# Reading a minibinder's interface with an AMP-binding protein

The starting design is a 91-residue minibinder that lays its fifth strand alongside a strand of its target, an AMP-binding protein from Gammaproteobacteria.

Target sequence: QLWHYFARHAVDLFDCTPVQLQWLLEAGLGTDPAYQPAQVLIGGEAISPAVWSRLQSLSGTRFINVYGPTECTVDATACPVDRTQPLPTIGRPLANTHIYILDAQGQPVPLGVTGELHIGGAGVARGYLHRPDLTAERFIADPFSGAADARLYKTGDLARWLPDGSIDYLGRNDFQIKVRGFRIEAGEIEARLLQCHGVQEAVVIAREDSPGDTRLVAYLCARPEA

Starting binder: SEEYYREVDGVTTYSVRQPLDPDSPVEYAARFLVYYDADGNRRLNVDAVAEQDGDTLPIEIYRLMPGSTRPPREVIAQGLDILRAIIREVT

Backbone model:
């Protein structure tokens, strides 16, 4: 019914959530010979790796992953879903949006290092109505822009910078990945990694970033080169 | 399999999606970042997802290589060996 409406009116660009995207894919997106939109924006929730891969297999429609928390009035980042990105990412900051990825001390993290995503710029809300304590917690002074009254929205989400200026978004609830079917025994993995060439030290943990979102993290150190 | 390789401003990115072994039911997608940190130390960061029977496992690897000047492609090849060793151990 939504697909039929779009097809009847030749809608060329629309936005949807990943849930709505699944309904559209089942109804004809990517398969209907009579109608395909030129562009679909996907936002509101994380796109799973499986759906990301499926979208990359479709031709004729440009899919764009967009990110913007409600506390920002417009989307903050965008990423085209294409073959150079085998894993989901939220792409690059949009115009007039400032993105900072900060450590616990409020300092920018190095390239490739995980930190907390903060959003600045004209689209950042003034705060929560009638909640000055929550507002002070989530909307902090912007020390980077130089503007006296500028604020950052503290998203609580994890992210890291990639070399091309893209943002790898690690969010807790939107990227929940099940570990069923995988056997994670940290000591056994560490022992195997120490057998790899050039691995002098290995520490392996299972890190739960949110309930049900467990990942395996390996910290390795090589011998110094002579 | 699909691969992507790029060097920009002293930072190397390599991305790949492939089965663990030929005809393996286990596949993975991974992104490798090779760079020098602010202290001048060589680093490799890997972000990957292993997939088996519809289940997924995210994997992160952080490797410090003091004093290394190895070519980025060699660092990536070593990183691929490490990632595959992890995936084999958990599957």
């Amino acid at each position: 019914q939504l697909w039929h409406y779009f097809a009847r009116h030749a809608v060329d660009l629309f936005d949807c959530t990943p849930v709505q995207l699944q309904w559209l894919l089942e109804a004809g997106l990517g398969t209907d010979p009579a109608y395909q939109p030129a562009q679909v924006l996907i936002g509101g929730e994380a796109i799973s790796p499986a759906v990301w891969s499926r979208l990359q297999s479709l031709s004729g429609t440009r899919f764009i992953n967009v990110y913007g928390p409600t506390e920002c009035t417009v989307d903050a980042t965008a990423c085209p879903v294409d073959r150079t990105q085998p894993l989901p990412t939220i792409g690059r900051p949009l115009a007039n949006t400032h993105i900072y990825i900060l450590d616990a001390q409020g300092q920018p993290v190095p390239l490739g290092v995980t930190g907390e995503l903060h959003i600045g710029g004209a689209g950042v809300a003034r705060g929560y109505l009638h909640r000055p304590d929550l507002t002070a917690e989530r909307f902090i002074a912007d020390p980077f822009s130089g503007a006296a009254d500028a604020r950052l929205y503290k998203t609580g989400d994890l992210a890291r910078w990639l070399p091309d200026g893209s943002i790898d978004y690690l969010g807790r609830n939107d990227f929940q990945i099940k570990v069923r079917g995988f056997r994670i025994e940290a000591g056994e993995i560490e022992a195997r990694l120490l057998q790899c060439h050039g691995v002098q030290e290995a520490v392996v943990i299972a890190r739960e970033d949110s309930p049900g979102d467990t990942r395996l993290v390996a910290y390795l150190c090589a011998r110094p080169e002579a | 399999s699909e691969e992507y390789y790029r060097e920009v401003d002293g930072v190397t990115t390599y991305s790949v999606r492939q089965p663990l072994d030929p005809d393996s039911p286990v596949e993975y997608a991974a992104r490798f970042l090779v760079y020098y940190d602010a202290d001048g130390n060589r680093r490799l960061n890997v972000d990957a997802v292993a997939e088996q029977d519809g289940d997924t496992l995210p994997i992160e690897i952080y490797r410090l290589m003091p004093g290394s000047t190895r070519p980025p492609r060699e660092v990536i090849a070593q990183g691929l060996d490490i990632l595959r060793a992890i995936i084999r151990e958990v599957t």

Binder residues 58 to 64 make backbone hydrogen bonds with target residues 216 to 222. The binder's helix rests against a target helix carrying Ile189 and Leu193, while several binder side chains gather around target Phe182.

Every structure and outcome here comes from computation, with nothing measured. Substitutions are always in the binder, and each design is compared with the parent, the best design up to that point.

## The paired strand and its neighbors

Q: Does A29V with I61Y damage binding?

A: It does; predicted binding suffers badly. Binder Ile61, on the pairing strand, touches target Leu220. Tyrosine also reaches target Ala218, but the pose shifts and binder Gln52 loses its hydrogen bond to target Gly181. The ring may be too bulky here, though A29V, which makes no stable contact, could contribute.

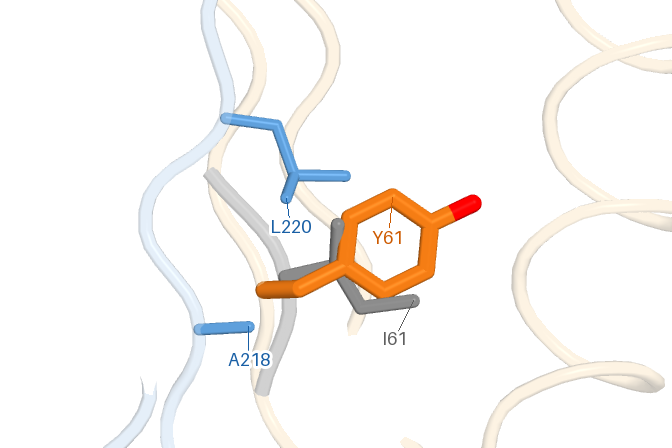
I61Y near target Ala218 and Leu220, with the old side chain gray, the new one orange and target residues blue. In every panel, a dashed line is a polar contact in that particular model; only those that persist from model to model count as bonds in the text.

Q: Does the A50V, Y62H, V90I variant lose affinity?

A: No, it gains predicted affinity and becomes the parent. Binder Val50, on the fourth strand, touches target Phe182 as alanine did. His62 keeps the strand's backbone bonds and its contact with target Tyr219, but loses target Val217. At the helix's end, Ile90 meets target Phe182, Arg183 and Ile189, as valine did. The pose shifts, and these similar contacts do not reveal which substitution helps.

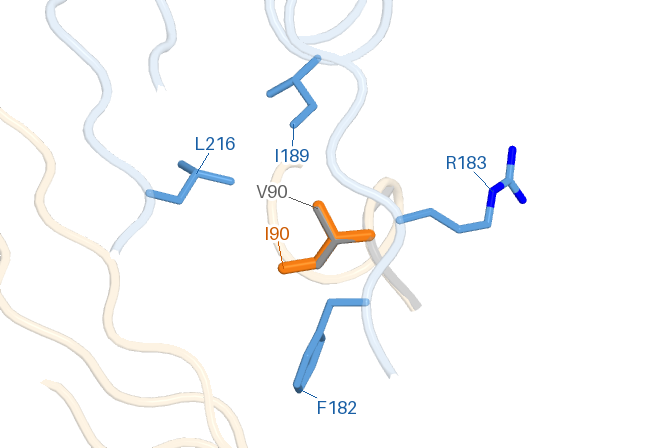
V90I with target Phe182, Arg183, Ile189 and Leu216.

Q: Is the E60Q, E89Y variant a stronger binder?

A: No, it is predicted to be much weaker. Binder Glu60 forms salt bridges from the pairing strand to target Arg207 and Arg215. Neutral glutamine gives these up, managing a hydrogen bond to Arg207. On the binder's helix, Tyr89 removes a negative charge near target Glu188 and adds contact with target Arg183. The lost salt bridges are a plausible cause, but the substitutions are not separated.

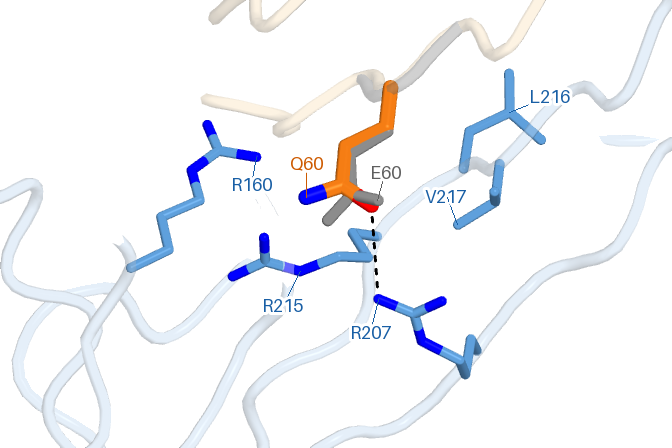
E60Q with target Arg207, Arg215 and nearby residues.

## The start of the pairing strand and the Phe182 patch

Q: Would R31K, L57I and P58N bind less well than the parent?

A: Yes, far less well by prediction, with no reliable placement on the target. In the parent, binder Arg31 only grazes the target. Leu57 sits against target Phe182 and Ile184, while Pro58 touches target Ile177 and Arg215 and makes a backbone bond with target Leu216. Changing leucine's branching and removing proline's rigid ring could each unsettle this end of the strand.

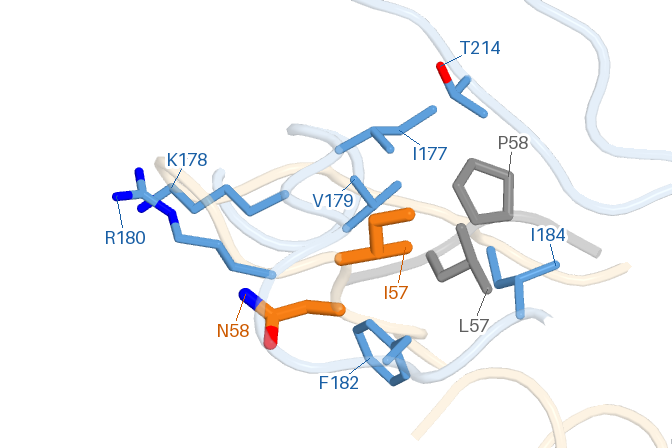
L57I and P58N laid onto the parent's pose, near target Ile177, Phe182 and Ile184.

Q: What's the call on P19A, G40A and L57V: keep, cut or indifferent?

A: Cut; predicted binding worsens sharply. Binder positions 19 and 40 make no lasting contact before or after. Val57 touches target Arg180 instead of Phe182 and Ile184, and the pose shifts. Leucine's shape may suit that hydrophobic patch better than valine or isoleucine, which both branch close to the backbone.

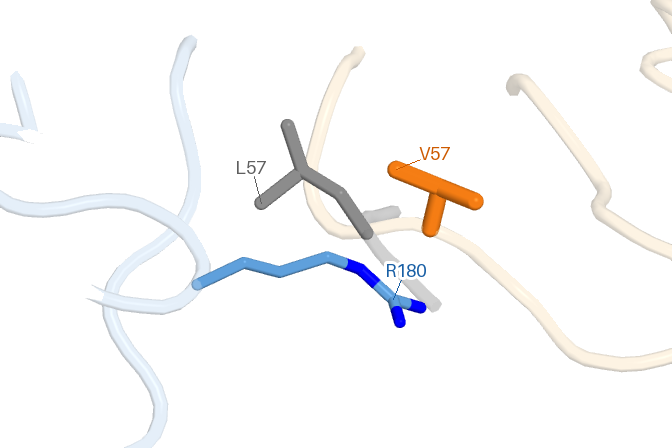
L57V beside target Arg180.

Q: Do S1G, D39E and I59Y damage binding?

A: They do, heavily in the prediction, which finds no dependable pose. The parent's loop residues Ser1 and Asp39 have no consistent target contact, whereas its Ile59 rests on target Leu216. A large aromatic ring may crowd this spot on the pairing strand.

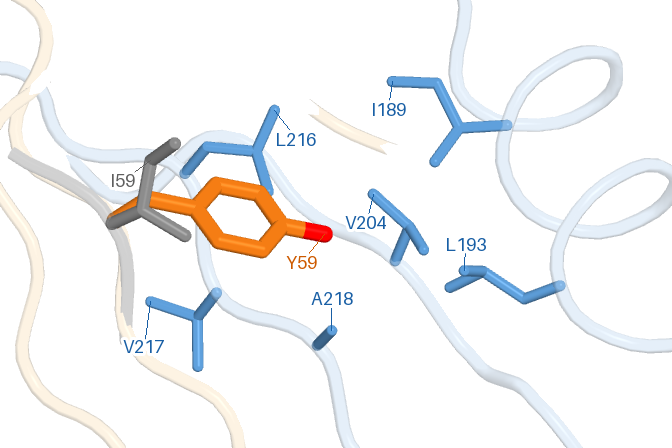
I59Y laid onto the parent's pose, near target Ile189, Leu193 and Leu216.

Q: Does the R17K, V50A variant lose affinity?

A: No, predicted affinity is preserved, and the parent stays. Binder position 17 remains out of steady contact, and Ala50 still touches target Phe182 despite a shifted pose. Valine's extra bulk appears dispensable.

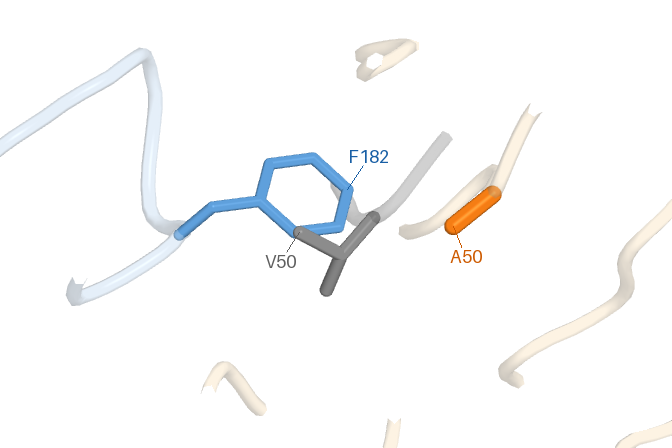
V50A beside target Phe182.

Q: Is the R6E, P58K variant a stronger binder?

A: No, it is predicted to be far weaker and has no trustworthy pose. Binder Arg6 has no regular target contact in the parent. Lys58 replaces the proline that lies against target Ile177 and Arg215 with a flexible, positive side chain. Since the asparagine design also fares poorly, losing proline may matter more than adding charge.

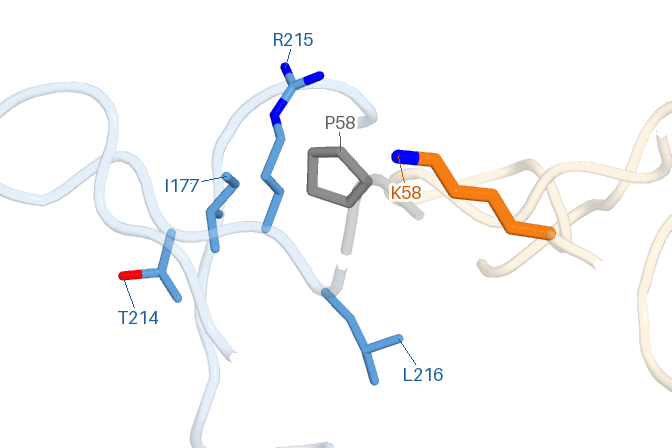
P58K laid onto the parent's pose, with target Ile177, Thr214, Arg215 and Leu216.

## The helix and the strand beside it

Q: Would V49A with I82V bind less well than the parent?

A: No, the model has it binding about as well, so the parent stands. Binder position 49 makes no steady contact either way. On the helix, Val82 keeps isoleucine's contacts with target Cys196 and Leu220 but loses target Val199, and the pose shifts. This patch seems to tolerate a slightly smaller hydrophobic residue.

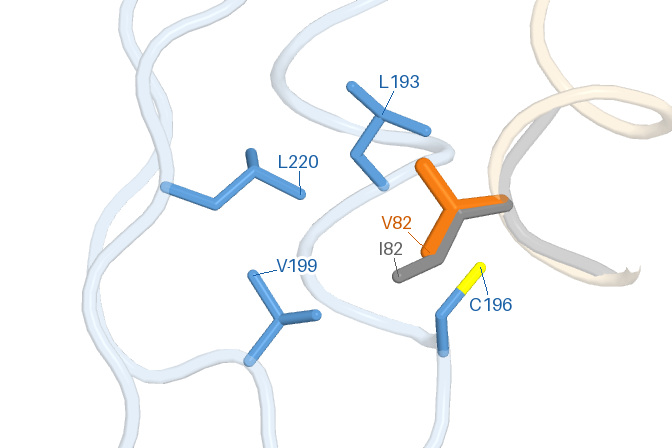
I82V with target Leu193, Cys196, Val199 and Leu220.

Q: Keep, cut or indifferent on D37E, P58M and I59Y?

A: Cut; predicted binding falls steeply, and no convincing pose emerges. Binder Asp37 only brushes the target in the parent. The other substitutions replace Pro58 and Ile59, which both engage target Leu216. Each position has already changed in poorly performing designs, so either could be responsible.

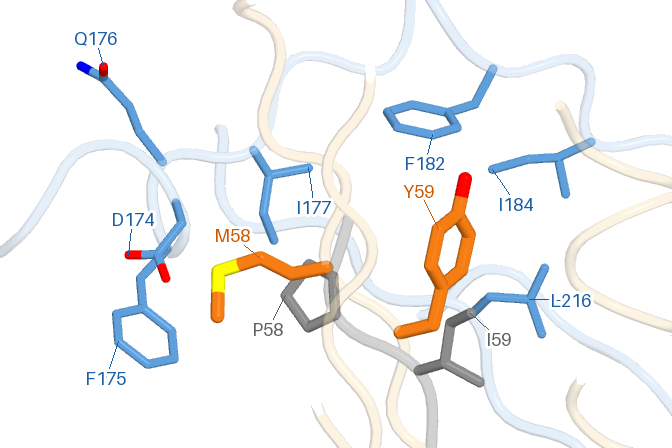
P58M and I59Y laid onto the parent's pose, near target Ile177, Phe182, Ile184 and Leu216.

Q: Do E2D, A38E and E60T damage binding?

A: They do; predicted binding suffers. Binder positions 2 and 38 have little or no target contact. Thr60 keeps the backbone pairing and hydrogen bonds to target Arg215, but the salt bridges disappear and the pose shifts. Together with the glutamine design, this suggests that the target's arginines favor a negative partner.

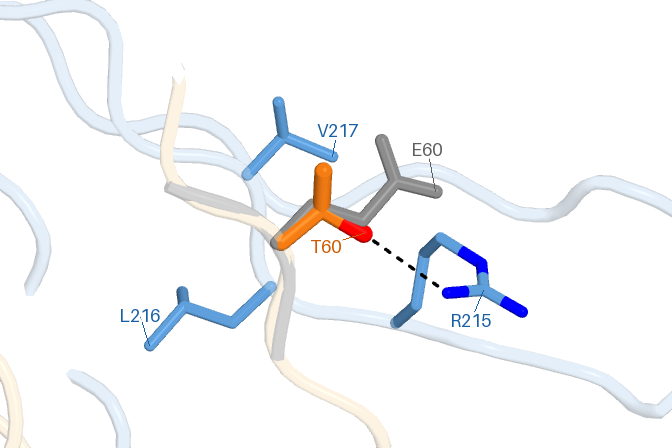
E60T with target Arg215, Leu216 and Val217.

## The far end of the strand and the interface rim

Q: Does the A29R, R63M variant lose affinity?

A: No, it gains predicted affinity and becomes the parent. Binder position 29 still has no stable target contact. On the pairing strand, Met63 keeps arginine's contact with target Leu220 but drops its hydrogen bond to the backbone of target Gly198. The pose shifts, and binder Gln78 gains a hydrogen bond to the backbone of target His197. Uncharged methionine may suit the neighboring leucine better, though its effect cannot be separated from A29R.

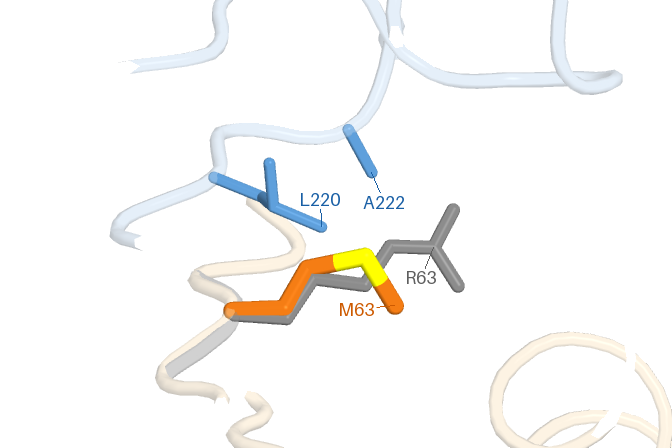
R63M with target Leu220 and Ala222.

Q: Is the V50A, L64F, I90V variant a stronger binder?

A: No, it is predicted to bind about as well, and the parent stays. Binder Phe64 keeps leucine's backbone bonds to target Leu220 and Ala222. Ala50 and Val90 restore the starting residues, and both still touch target Phe182. That hints that Y62H mattered in the earlier gain, although it is never tested alone.

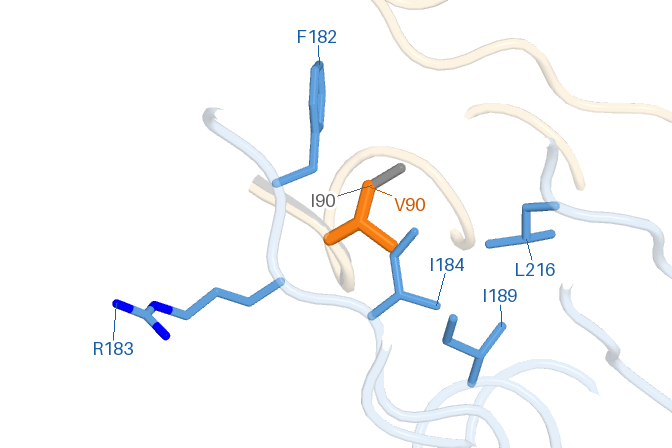
I90V with target Phe182, Arg183, Ile184, Ile189 and Leu216.

Q: Would Q52H with Q78M bind less well than the parent?

A: No, about as well by prediction, so neither is carried forward. Binder His52 touches target Phe182 as glutamine did. On the helix, Met78 trades the hydrogen bond to target His197 for contact with target Gly198 as the pose shifts. That bond appears replaceable.

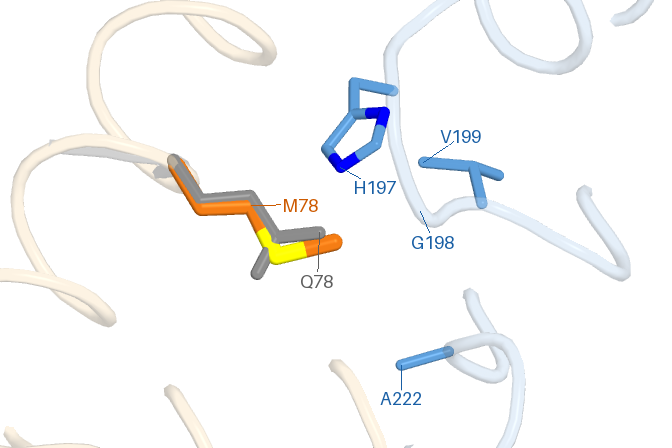
Q78M with target His197, Gly198, Val199 and Ala222.

Q: What's the call on D37E, D39E and L64F: keep, cut or indifferent?

A: Indifferent; predicted binding is flat, and the parent remains. Binder position 37 only skims the target either way, while Glu39 loses aspartate's hydrogen bond to target His130. Phe64 again preserves the strand pairing, which fits a position that contributes mainly through its backbone.

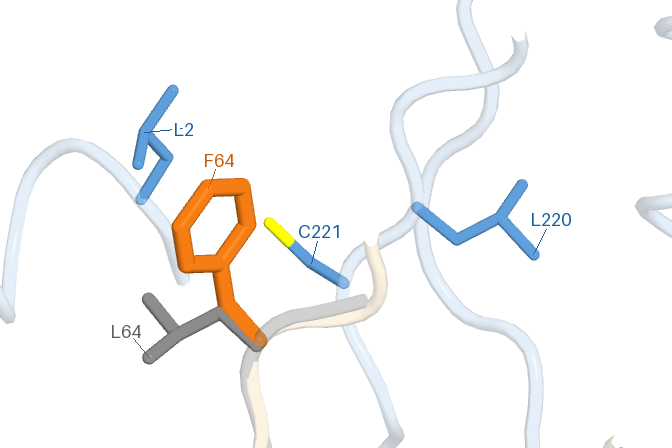
L64F with target Leu2, Leu220 and Cys221.

## What the target favors

The best design carries A29R, A50V, Y62H, R63M and V90I. It is predicted to bind far better than the start, with a confidently modelled interface.

Final binder: SEEYYREVDGVTTYSVRQPLDPDSPVEYRARFLVYYDADGNRRLNVDAVVEQDGDTLPIEIHMLMPGSTRPPREVIAQGLDILRAIIREIT

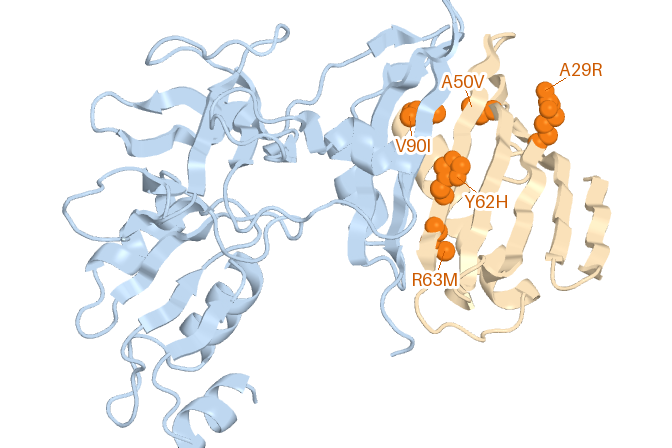
The final complex, with the target pale blue, the binder pale orange and side chains that differ from the start as orange spheres.

The predictions favor a binder strand paired with target residues 216 to 222. Along it, they favor binder Leu57 against target Phe182 and Ile184, rigid Pro58, aliphatic Ile59 against target Leu216, and acidic Glu60 facing target Arg207 and Arg215. His62 and Met63 each arrive in improved designs, though neither is isolated.

The binder's helix supplies hydrophobic side chains at 82, 86 and 90, with isoleucine or valine tolerated at 82 and 90. Binder positions 50, 52, 64 and 78 also accept the alternatives tried.

Since all these substitutions come in combinations, the warnings are inferences. The predictions argue against valine or isoleucine at binder position 57, replacing Pro58, tyrosine at 59 or 61, and removing the negative charge at 60.